# Minibinder variants against ribosome-associated translation inhibitor RaiA from Catellatospora

Target sequence: MTSPVLADHPVQVRTYGRVPAELISYAARKVEVVLRHAPAPVLLVRIKLSHDRGAAPSEACVRVDVDVNGADVHVRAAAPTLIEAVDLMQRRLRARVQRVHRR

Starting binder sequence: MKLSEKEAEELAENILNALGIAVRNGEISAPNIVIIQNIPLDPEEKAYAEKVYKVAEEEFEKEFGIKVKFILGDEEEEQ

Predicted complex (target, then binder):
């Protein structure tokens, strides 16, 4: 029987520019889906969301830093929308997290 | 940019509603969540928003047992 472990890791979400409230939750959910299957304990999650920061519209950007048992995993993704950037980030995060536990 | 009382309440409510759904669905289970919104606000707008956020943070923790902290920052992301 697998109980969901209440993670001990804090989650920090930092936004720059116009980031809709629902996208904060979306990004956090997409990251946590990946980390549920991490091969080692997750100690910290930091998410950065950027969109429409200046006078002109700009591409949406997502950066994620995860501490997997002392190993730093960093992913970035950019796309025309935050949803697309988060989805791309999730695919890249999944790939990088699996490499941390390559043995 | 100015935040009315209603706009500040709606902002915090929308964020916390979305997080609450994710917590109920087991999609987020972190014991602490810090949200840092870097939006340049004048001091009066910031003080008002922080007051509203503090009430919402307390209610969220009461319902879910998860500490949520809203921070209104004024940093720009490095280019």
């Amino acid at each position: 029987m697998t109980s969901p472990v209440l993670a001990d890791h804090p989650v920090q979400v930092r936004t720059y520019g116009r980031v809709p409230a629902e996208l904060i939750s979306y990004a956090a959910r997409k990251v946590e889906v990946v980390l549920r299957h991490a091969p080692a304990p997750v100690l910290l999650v930091r998410i950065k969301l950027s969109h429409d920061r200046g006078a002109a519209p700009s591409e949406a950007c997502v950066r994620v830093d995860v501490d997997v048992n002392g190993a730093d995993v960093h992913v970035r993704a950019a796309a025309p929308t935050l949803i697309e950037a988060v989805d791309l980030m999730q695919r890249r995060l999944r790939a990088r997290v699996q490499r941390v536990h390559r043995r | 940019m100015k935040l009315s009382e209603k706009e500040a309440e709606e902002l915090a409510e929308n964020i916390l509603n979305a997080l609450g759904i994710a917590v109920r669905n087991g999609e987020i289970s972190a014991p602490n969540i810090v949200i840092i919104q870097n939006i340049p606000l004048d001091p009066e707008e910031k003080a008002y928003a922080e007051k509203v956020y503090k009430v919402a943070e307390e209610e969220f923790e009461k319902e879910f047992g998860i500490k949520v902290k809203f921070i209104l920052g004024d940093e720009e992301e490095e280019q």

The structures and all effects on binding come from a prediction model, so they are plausible estimates rather than measurements.

1. Swapping the binder's alanine 30 to lysine and asparagine 38 to histidine is predicted to be strongly deleterious. In the starting design, Ala30 rests against the target's Val11, while Asn38 hydrogen bonds to the backbone of target Thr15 and lies against Tyr16. The variant cannot be placed reliably, so its contacts are unknown. A long, charged lysine may fit poorly beside Val11, but the two swaps cannot be separated here.

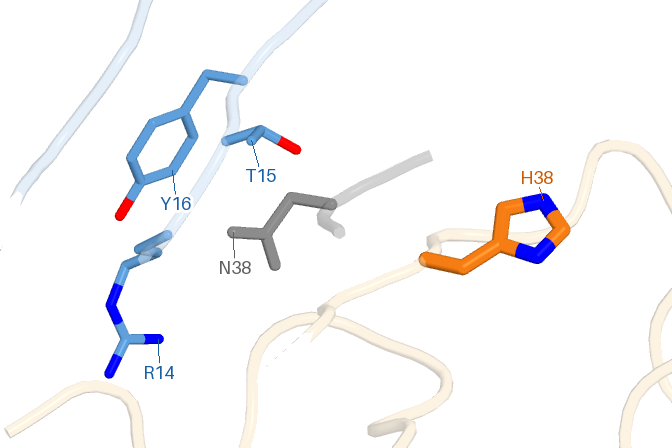
Asparagine 38 to histidine near target Arg14, Thr15 and Tyr16, with the variant laid onto the earlier pose, the old side chain in gray, the new one in orange and target residues in blue. Only one of the repeated predictions is pictured each time, with dashes for its possible hydrogen bonds; some don't hold up in repeat predictions, and the text doesn't count them.

2. With isoleucine 35 to glutamate and glutamine 37 to aspartate, predicted binding is much weaker. Both sit in the binder strand that pairs with the target's own strand. Ile35 makes a hydrophobic contact with target Ile24, and Gln37 only grazes target Thr15. Again no trustworthy complex emerges. Pressing a carboxylate against Ile24 could be costly, though the aspartate may contribute too. The starting design stays.

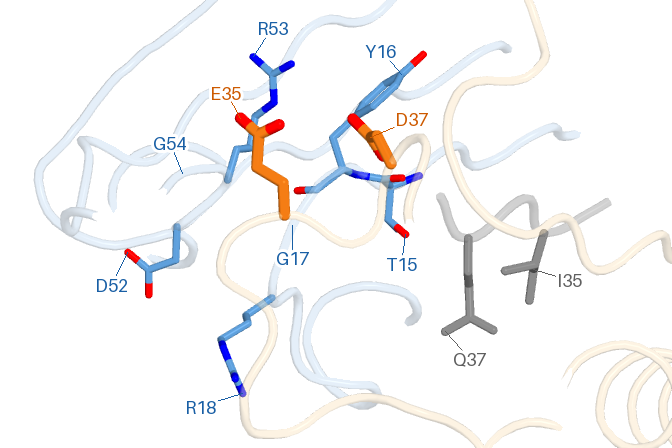
Isoleucine 35 to glutamate and glutamine 37 to aspartate, laid onto the earlier pose, with target Thr15 to Arg18 and Asp52 to Gly54.

3. Changing glutamate 77 to aspartate is predicted to be deleterious. From the binder's tail, Glu77 lies against the target's Tyr16, hydrogen bonds to Ser50, and holds Arg53 through a salt bridge and a backbone hydrogen bond. Aspartate gives all this up and merely brushes target Arg14. The charge is the same, so the missing methylene probably leaves it short of its partners.

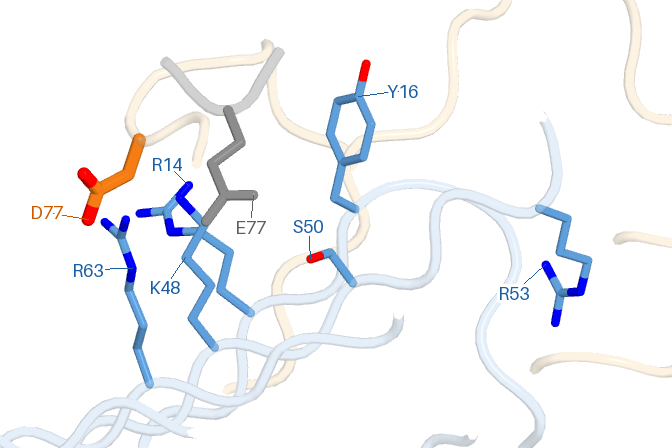
Glutamate 77 to aspartate among target Arg14, Tyr16, Ser50 and Arg53.

4. Proline 31 to lysine is predicted to be beneficial. In the loop leading into the binder's strand, Pro31 touches the target's Ala7 and Asp8; lysine keeps only Asp8. Nearby, binder Glu27 gains contact with target Val33 and binder Ile28 with target Glu32, while a backbone hydrogen bond to target Ser25 passes from Ala18 to Ile15. A positive charge may suit Asp8, although no salt bridge appears, and removing proline may let the loop settle differently. This becomes the best design so far.

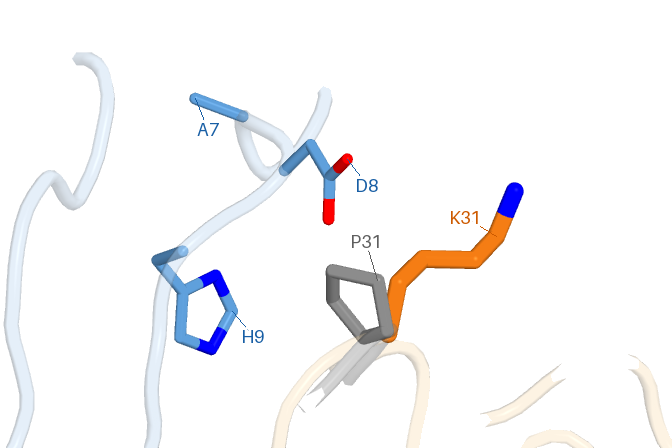
Proline 31 to lysine beside target Ala7, Asp8 and His9.

5. Predicted binding is much weaker after the single swap of glutamate 27 to valine. Glu27, in the same binder loop, forms a salt bridge with Arg29 on the target's helix and also touches Val33. Valine still meets Arg29 but loses both the charge pairing and Val33, and the backbone hydrogen bonds from binder Ser29 and Ala30 to target Glu32 disappear. The glutamate seems to hold this loop in place against the helix.

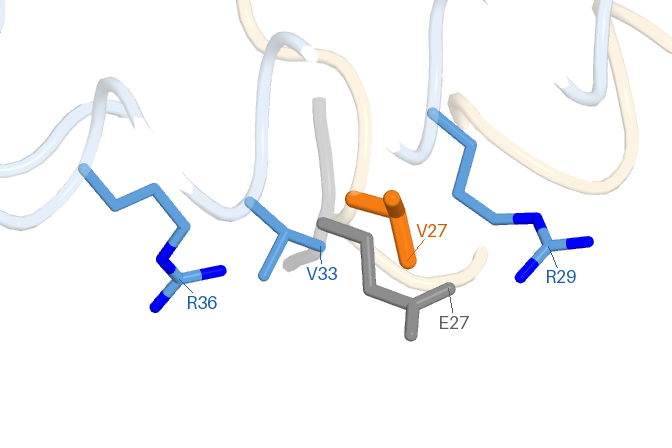
Glutamate 27 to valine facing target Arg29, Val33 and Arg36.

6. The combination of glutamate 27 to methionine and asparagine 38 to glutamine is predicted to be deleterious. Met27 lies along target Arg29 but cannot form the salt bridge. Gln38 keeps the main-chain pairing with target Thr15 and the contact with Tyr16, yet lacks asparagine's additional hydrogen bond to the Thr15 backbone. Binder Leu11 and Ile35 also lose touch with target Ala21 and Ile24, respectively. The lost charge is a likely cause, though both swaps remove a polar interaction.

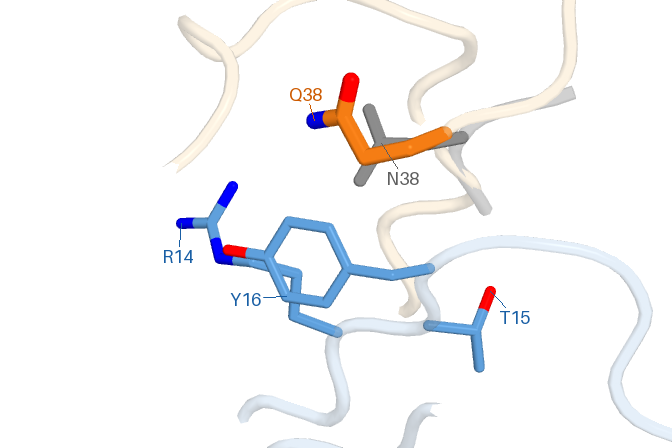
Asparagine 38 to glutamine beside target Arg14, Thr15 and Tyr16.

7. For isoleucine 28 to glutamate with lysine 31 to asparagine, predicted binding is far weaker. Ile28 nestles against Ala28, Arg29 and Glu32 of the target's helix, and Lys31 lies by target Asp8. The model finds no dependable placement for the variant. A glutamate at 28 would replace a hydrophobic contact with a negative charge close to Glu32, a plausible problem, but the loss of the lysine may matter as well.

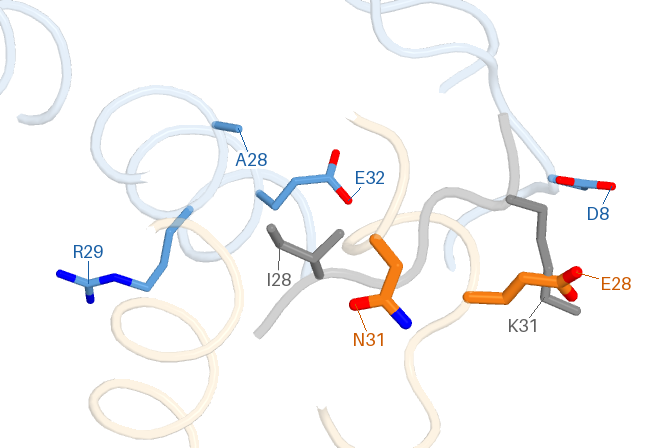
Isoleucine 28 to glutamate and lysine 31 to asparagine, laid onto the earlier pose near target Asp8, Ala28, Arg29 and Glu32.

8. Swapping glutamate 27 to tyrosine and lysine 31 to tyrosine is predicted to be strongly deleterious. The binder shifts on the target: Tyr27 meets Arg36 instead of Arg29, and Tyr31 finds no lasting partner. Binder Leu19 and Ala22 come away from target Ser25 and Arg29. New contacts from binder Ile33 and Ile35 to target Val11 and Val13 apparently do not make up for the lost salt bridge and the loosened helix.

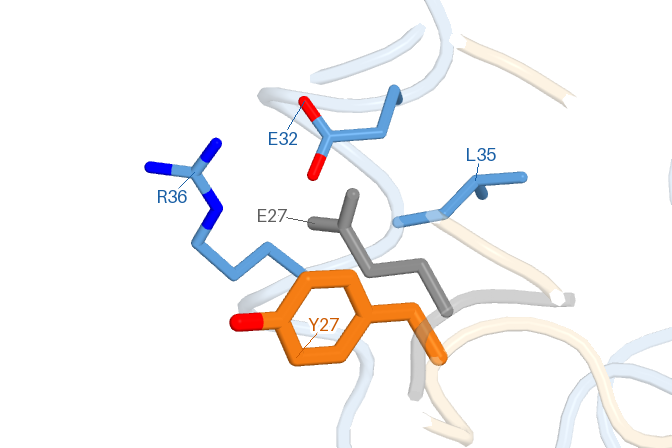
Glutamate 27 to tyrosine near target Glu32, Leu35 and Arg36, with the old binder laid onto the new pose.

9. Glutamate 27 to isoleucine, together with glutamine 37 to histidine, gives much weaker predicted binding. Ile27 behaves like valine, touching target Arg29 without a salt bridge, and the loop again loses its backbone hydrogen bonds to target Glu32. His37, like the glutamine, only skims target Thr15. The resemblance to variant 5 points to position 27 as the main cause. Variant 4 remains the best design so far.

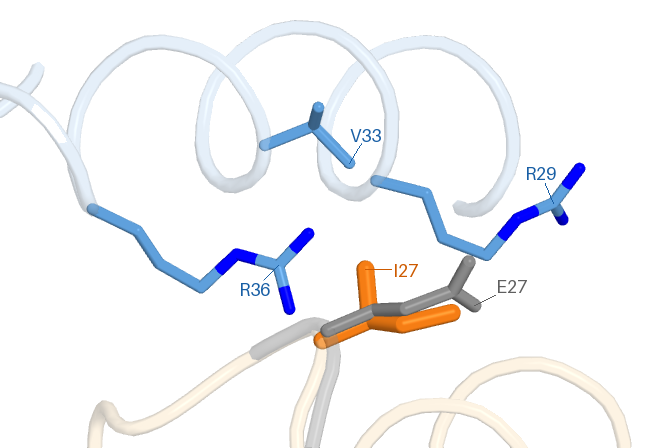
Glutamate 27 to isoleucine facing target Arg29, Val33 and Arg36.

10. Predicted binding is stronger with leucine 3 to methionine and asparagine 14 to aspartate. Neither residue at position 3 keeps hold of the target. On the binder's first helix, Asn14 grazes target Ala21 and Ser25, and aspartate grazes just Ala21. Elsewhere, binder Ser29 gains a hydrogen bond to target Glu32, while Ala30 and Ile15 lose their backbone bonds to the target and Glu27 leaves Val33. These contacts do not clearly explain the gain or assign it to either swap. Both are carried forward.

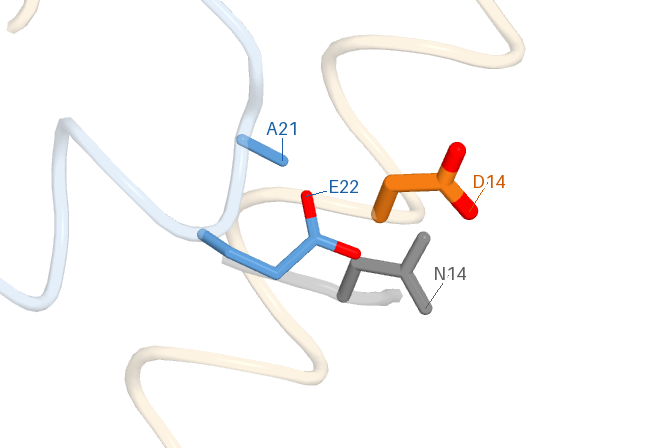
Asparagine 14 to aspartate near target Ala21 and Glu22.

11. The pair alanine 30 to serine and valine 34 to threonine is predicted to be beneficial. Ser30 keeps alanine's contact with target Val11, and now also touches His9 and hydrogen bonds to its backbone. Thr34, branched like valine and well suited to a strand, preserves the main-chain pairing with target Val11 and Val13. Binder Ile39 gains contacts with target Gly17 and Arg18, while Leu19 leaves Ser25. The serine's new bond is an attractive explanation, but neither swap is tested alone. This is now the best design so far.

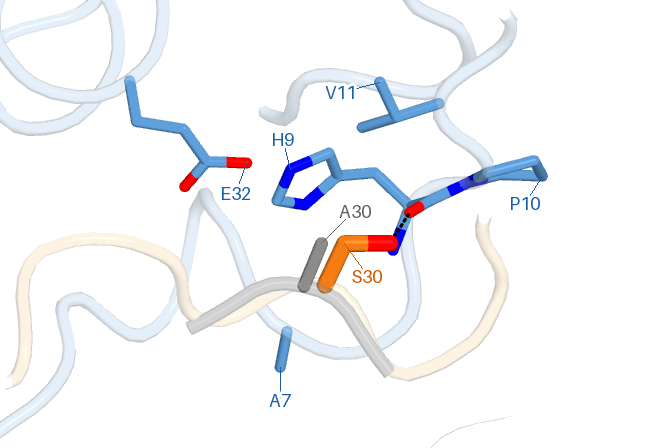
Alanine 30 to serine with target His9, Pro10, Val11 and Glu32.

12. Asparagine 38 to histidine with isoleucine 39 to leucine is predicted to be neutral. His38 keeps the target's Tyr16 and the main-chain pairing with Thr15, and trades asparagine's extra bond to Thr15 for a hydrogen bond to Arg14 and backbone pairing with Gly17. Leu39 has only a slight hold on target Gly17 and Arg18, and binder Glu77 lets go of target Tyr16 and Ser50. Gains and losses seem to cancel, and the swaps are not kept. Histidine's tolerance here casts suspicion on Lys30 in variant 1, although the background differs.

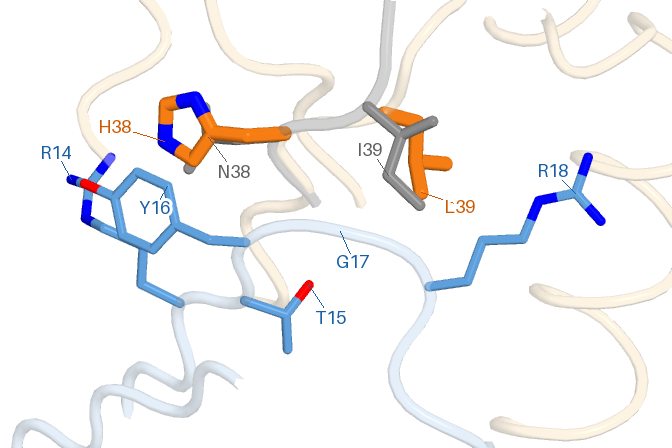
Asparagine 38 to histidine and isoleucine 39 to leucine along target Arg14 to Arg18.

13. With isoleucine 15 to leucine and asparagine 38 to histidine, predicted binding is weaker. From the binder's helix, Ile15 touches both Ala21 and Ile24 of the target; leucine reaches only Ala21, and neighboring Leu11 loses that residue. His38 again bonds to target Arg14, this time without pairing with Gly17, and binder Ile39 loses Gly17 and Arg18. Isoleucine's shape may fit better between the helices, though histidine could share the blame.

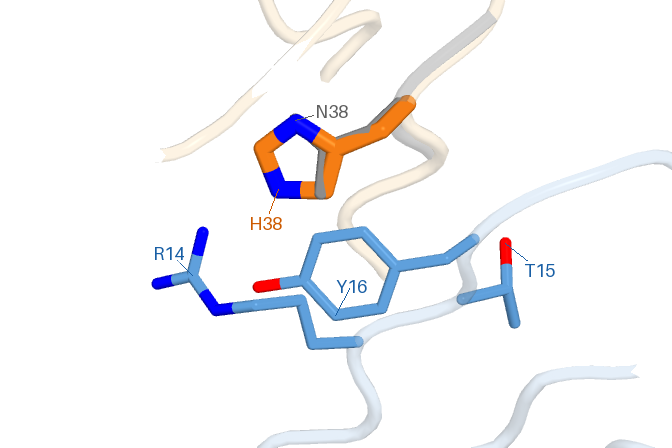
Asparagine 38 to histidine next to target Arg14, Thr15 and Tyr16.

14. Changing asparagine 38 to tryptophan and glutamate 77 to methionine is predicted to be deleterious. Trp38 just brushes target Thr15, with the hydrogen bonds and the Tyr16 contact gone, and binder Ile39 leaves Gly17 and Arg18. Met77 drifts free of target Tyr16, Ser50 and Arg53. The indole may be too bulky for the end of the strand, and methionine has no charge to offer Arg53, so either could account for the drop.

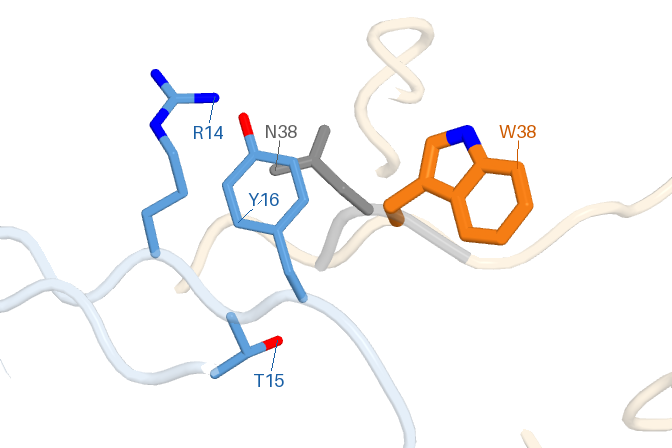
Asparagine 38 to tryptophan by target Arg14, Thr15 and Tyr16.

15. Predicted binding is essentially unchanged by asparagine 38 to histidine with alanine 49 to leucine. Position 49, on the binder's second helix, stays clear of the target with either side chain. His38 hydrogen bonds to target Arg14 and pairs with Thr15 and Gly17. Binder Leu11 and Ile39 lose their contacts, while Ala18 and Leu19 pick up target Ser25 and Ile28 regains target Ala28. It looks like an even exchange, and variant 11 stays in place.

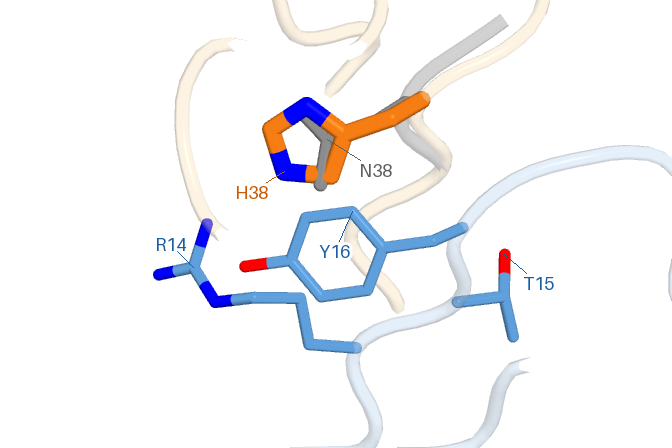
Asparagine 38 to histidine with target Arg14, Thr15 and Tyr16.

16. Alanine 8 to leucine with asparagine 38 to histidine is predicted to be deleterious. Neither residue at position 8, in the binder's first helix, has a stable target contact. His38 makes much the same interactions as in variant 15, and binder Leu11 and Ile39 lose the same partners, so the contacts do not explain the poorer result. The larger leucine might disturb the binder's own packing.

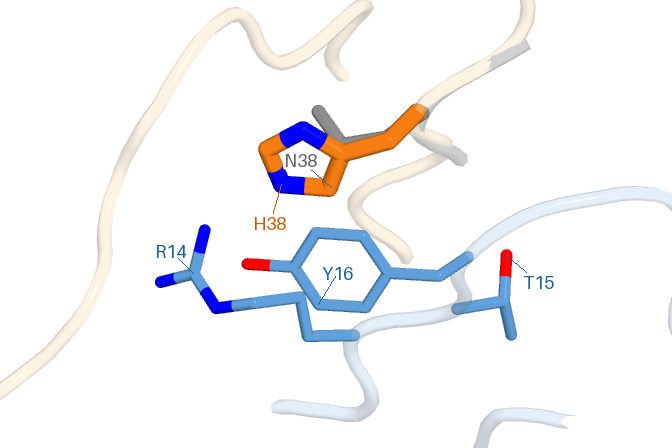
Asparagine 38 to histidine alongside target Arg14, Thr15 and Tyr16.

17. Predicted binding is weaker when isoleucine 15 is swapped to phenylalanine. The ring still touches target Ala21 and Ile24, and binder Ala18 and Leu19 gain contacts along the target's helix. However, binder Leu11 loses Ala21, and Ile39 loses Gly17 and Arg18. The bigger side chain may reseat the helix at its neighbors' expense, though similar shifts accompany the neutral variant 15, so the reason is uncertain.

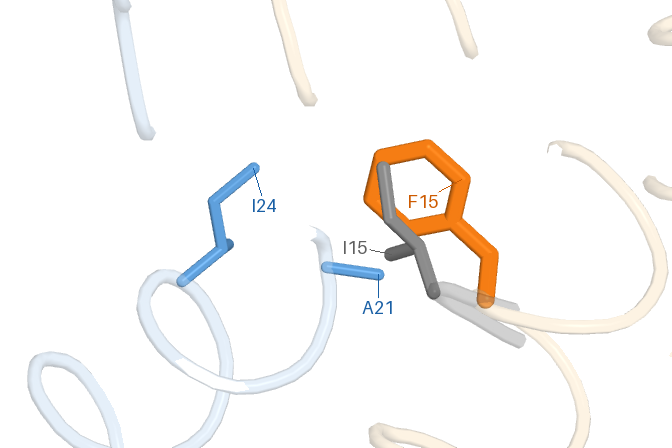
Isoleucine 15 to phenylalanine against target Ala21 and Ile24.

The best design overall is variant 11, which carries leucine 3 to methionine, asparagine 14 to aspartate, alanine 30 to serine, proline 31 to lysine and valine 34 to threonine. Its predicted binding is much stronger than that of the starting design, and its interface is modelled with confidence.

Final binder sequence: MKMSEKEAEELAEDILNALGIAVRNGEISSKNITIIQNIPLDPEEKAYAEKVYKVAEEEFEKEFGIKVKFILGDEEEEQ

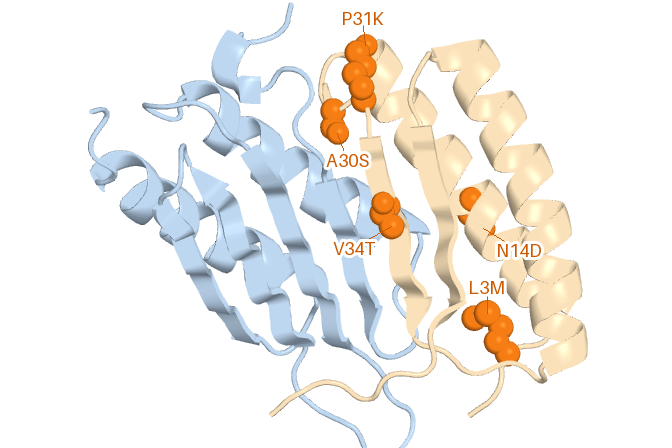
The whole final complex, with the target in pale blue, the binder in pale orange and the side chains that differ from the start as orange spheres.

The predictions favor a binder that extends the target's sheet, with Asn32, Thr34, Ile36 and Asn38 pairing with the backbone of target Val11, Val13 and Thr15. Asparagine suits position 38; histidine can be tolerated but never brings a net gain, and the variants with glutamine or tryptophan fare worse. Against the target's helix, the favored design uses aliphatic side chains: Leu11 and Ile15 at Ala21 and Ile24, and Ala22 and Ile28 at Arg29. Isoleucine is preferred to phenylalanine at 15, and probably to leucine.

The clearest preferences are for glutamate at binder position 27, paired with target Arg29, and at 77, where it reaches target Arg53 and Ser50 and aspartate falls short. Binder Glu7, Glu75 and Glu76 add salt bridges to target Arg18, Arg14 and Arg53. In the loop before the strand, the predictions favor lysine over proline at 31, and a small residue at 30, where serine can bond to the backbone of target His9. They argue against hydrophobic or aromatic replacements for Glu27 and, less certainly because those swaps came in pairs, against a lysine at 30 or a negative charge in place of Ile28 or Ile35.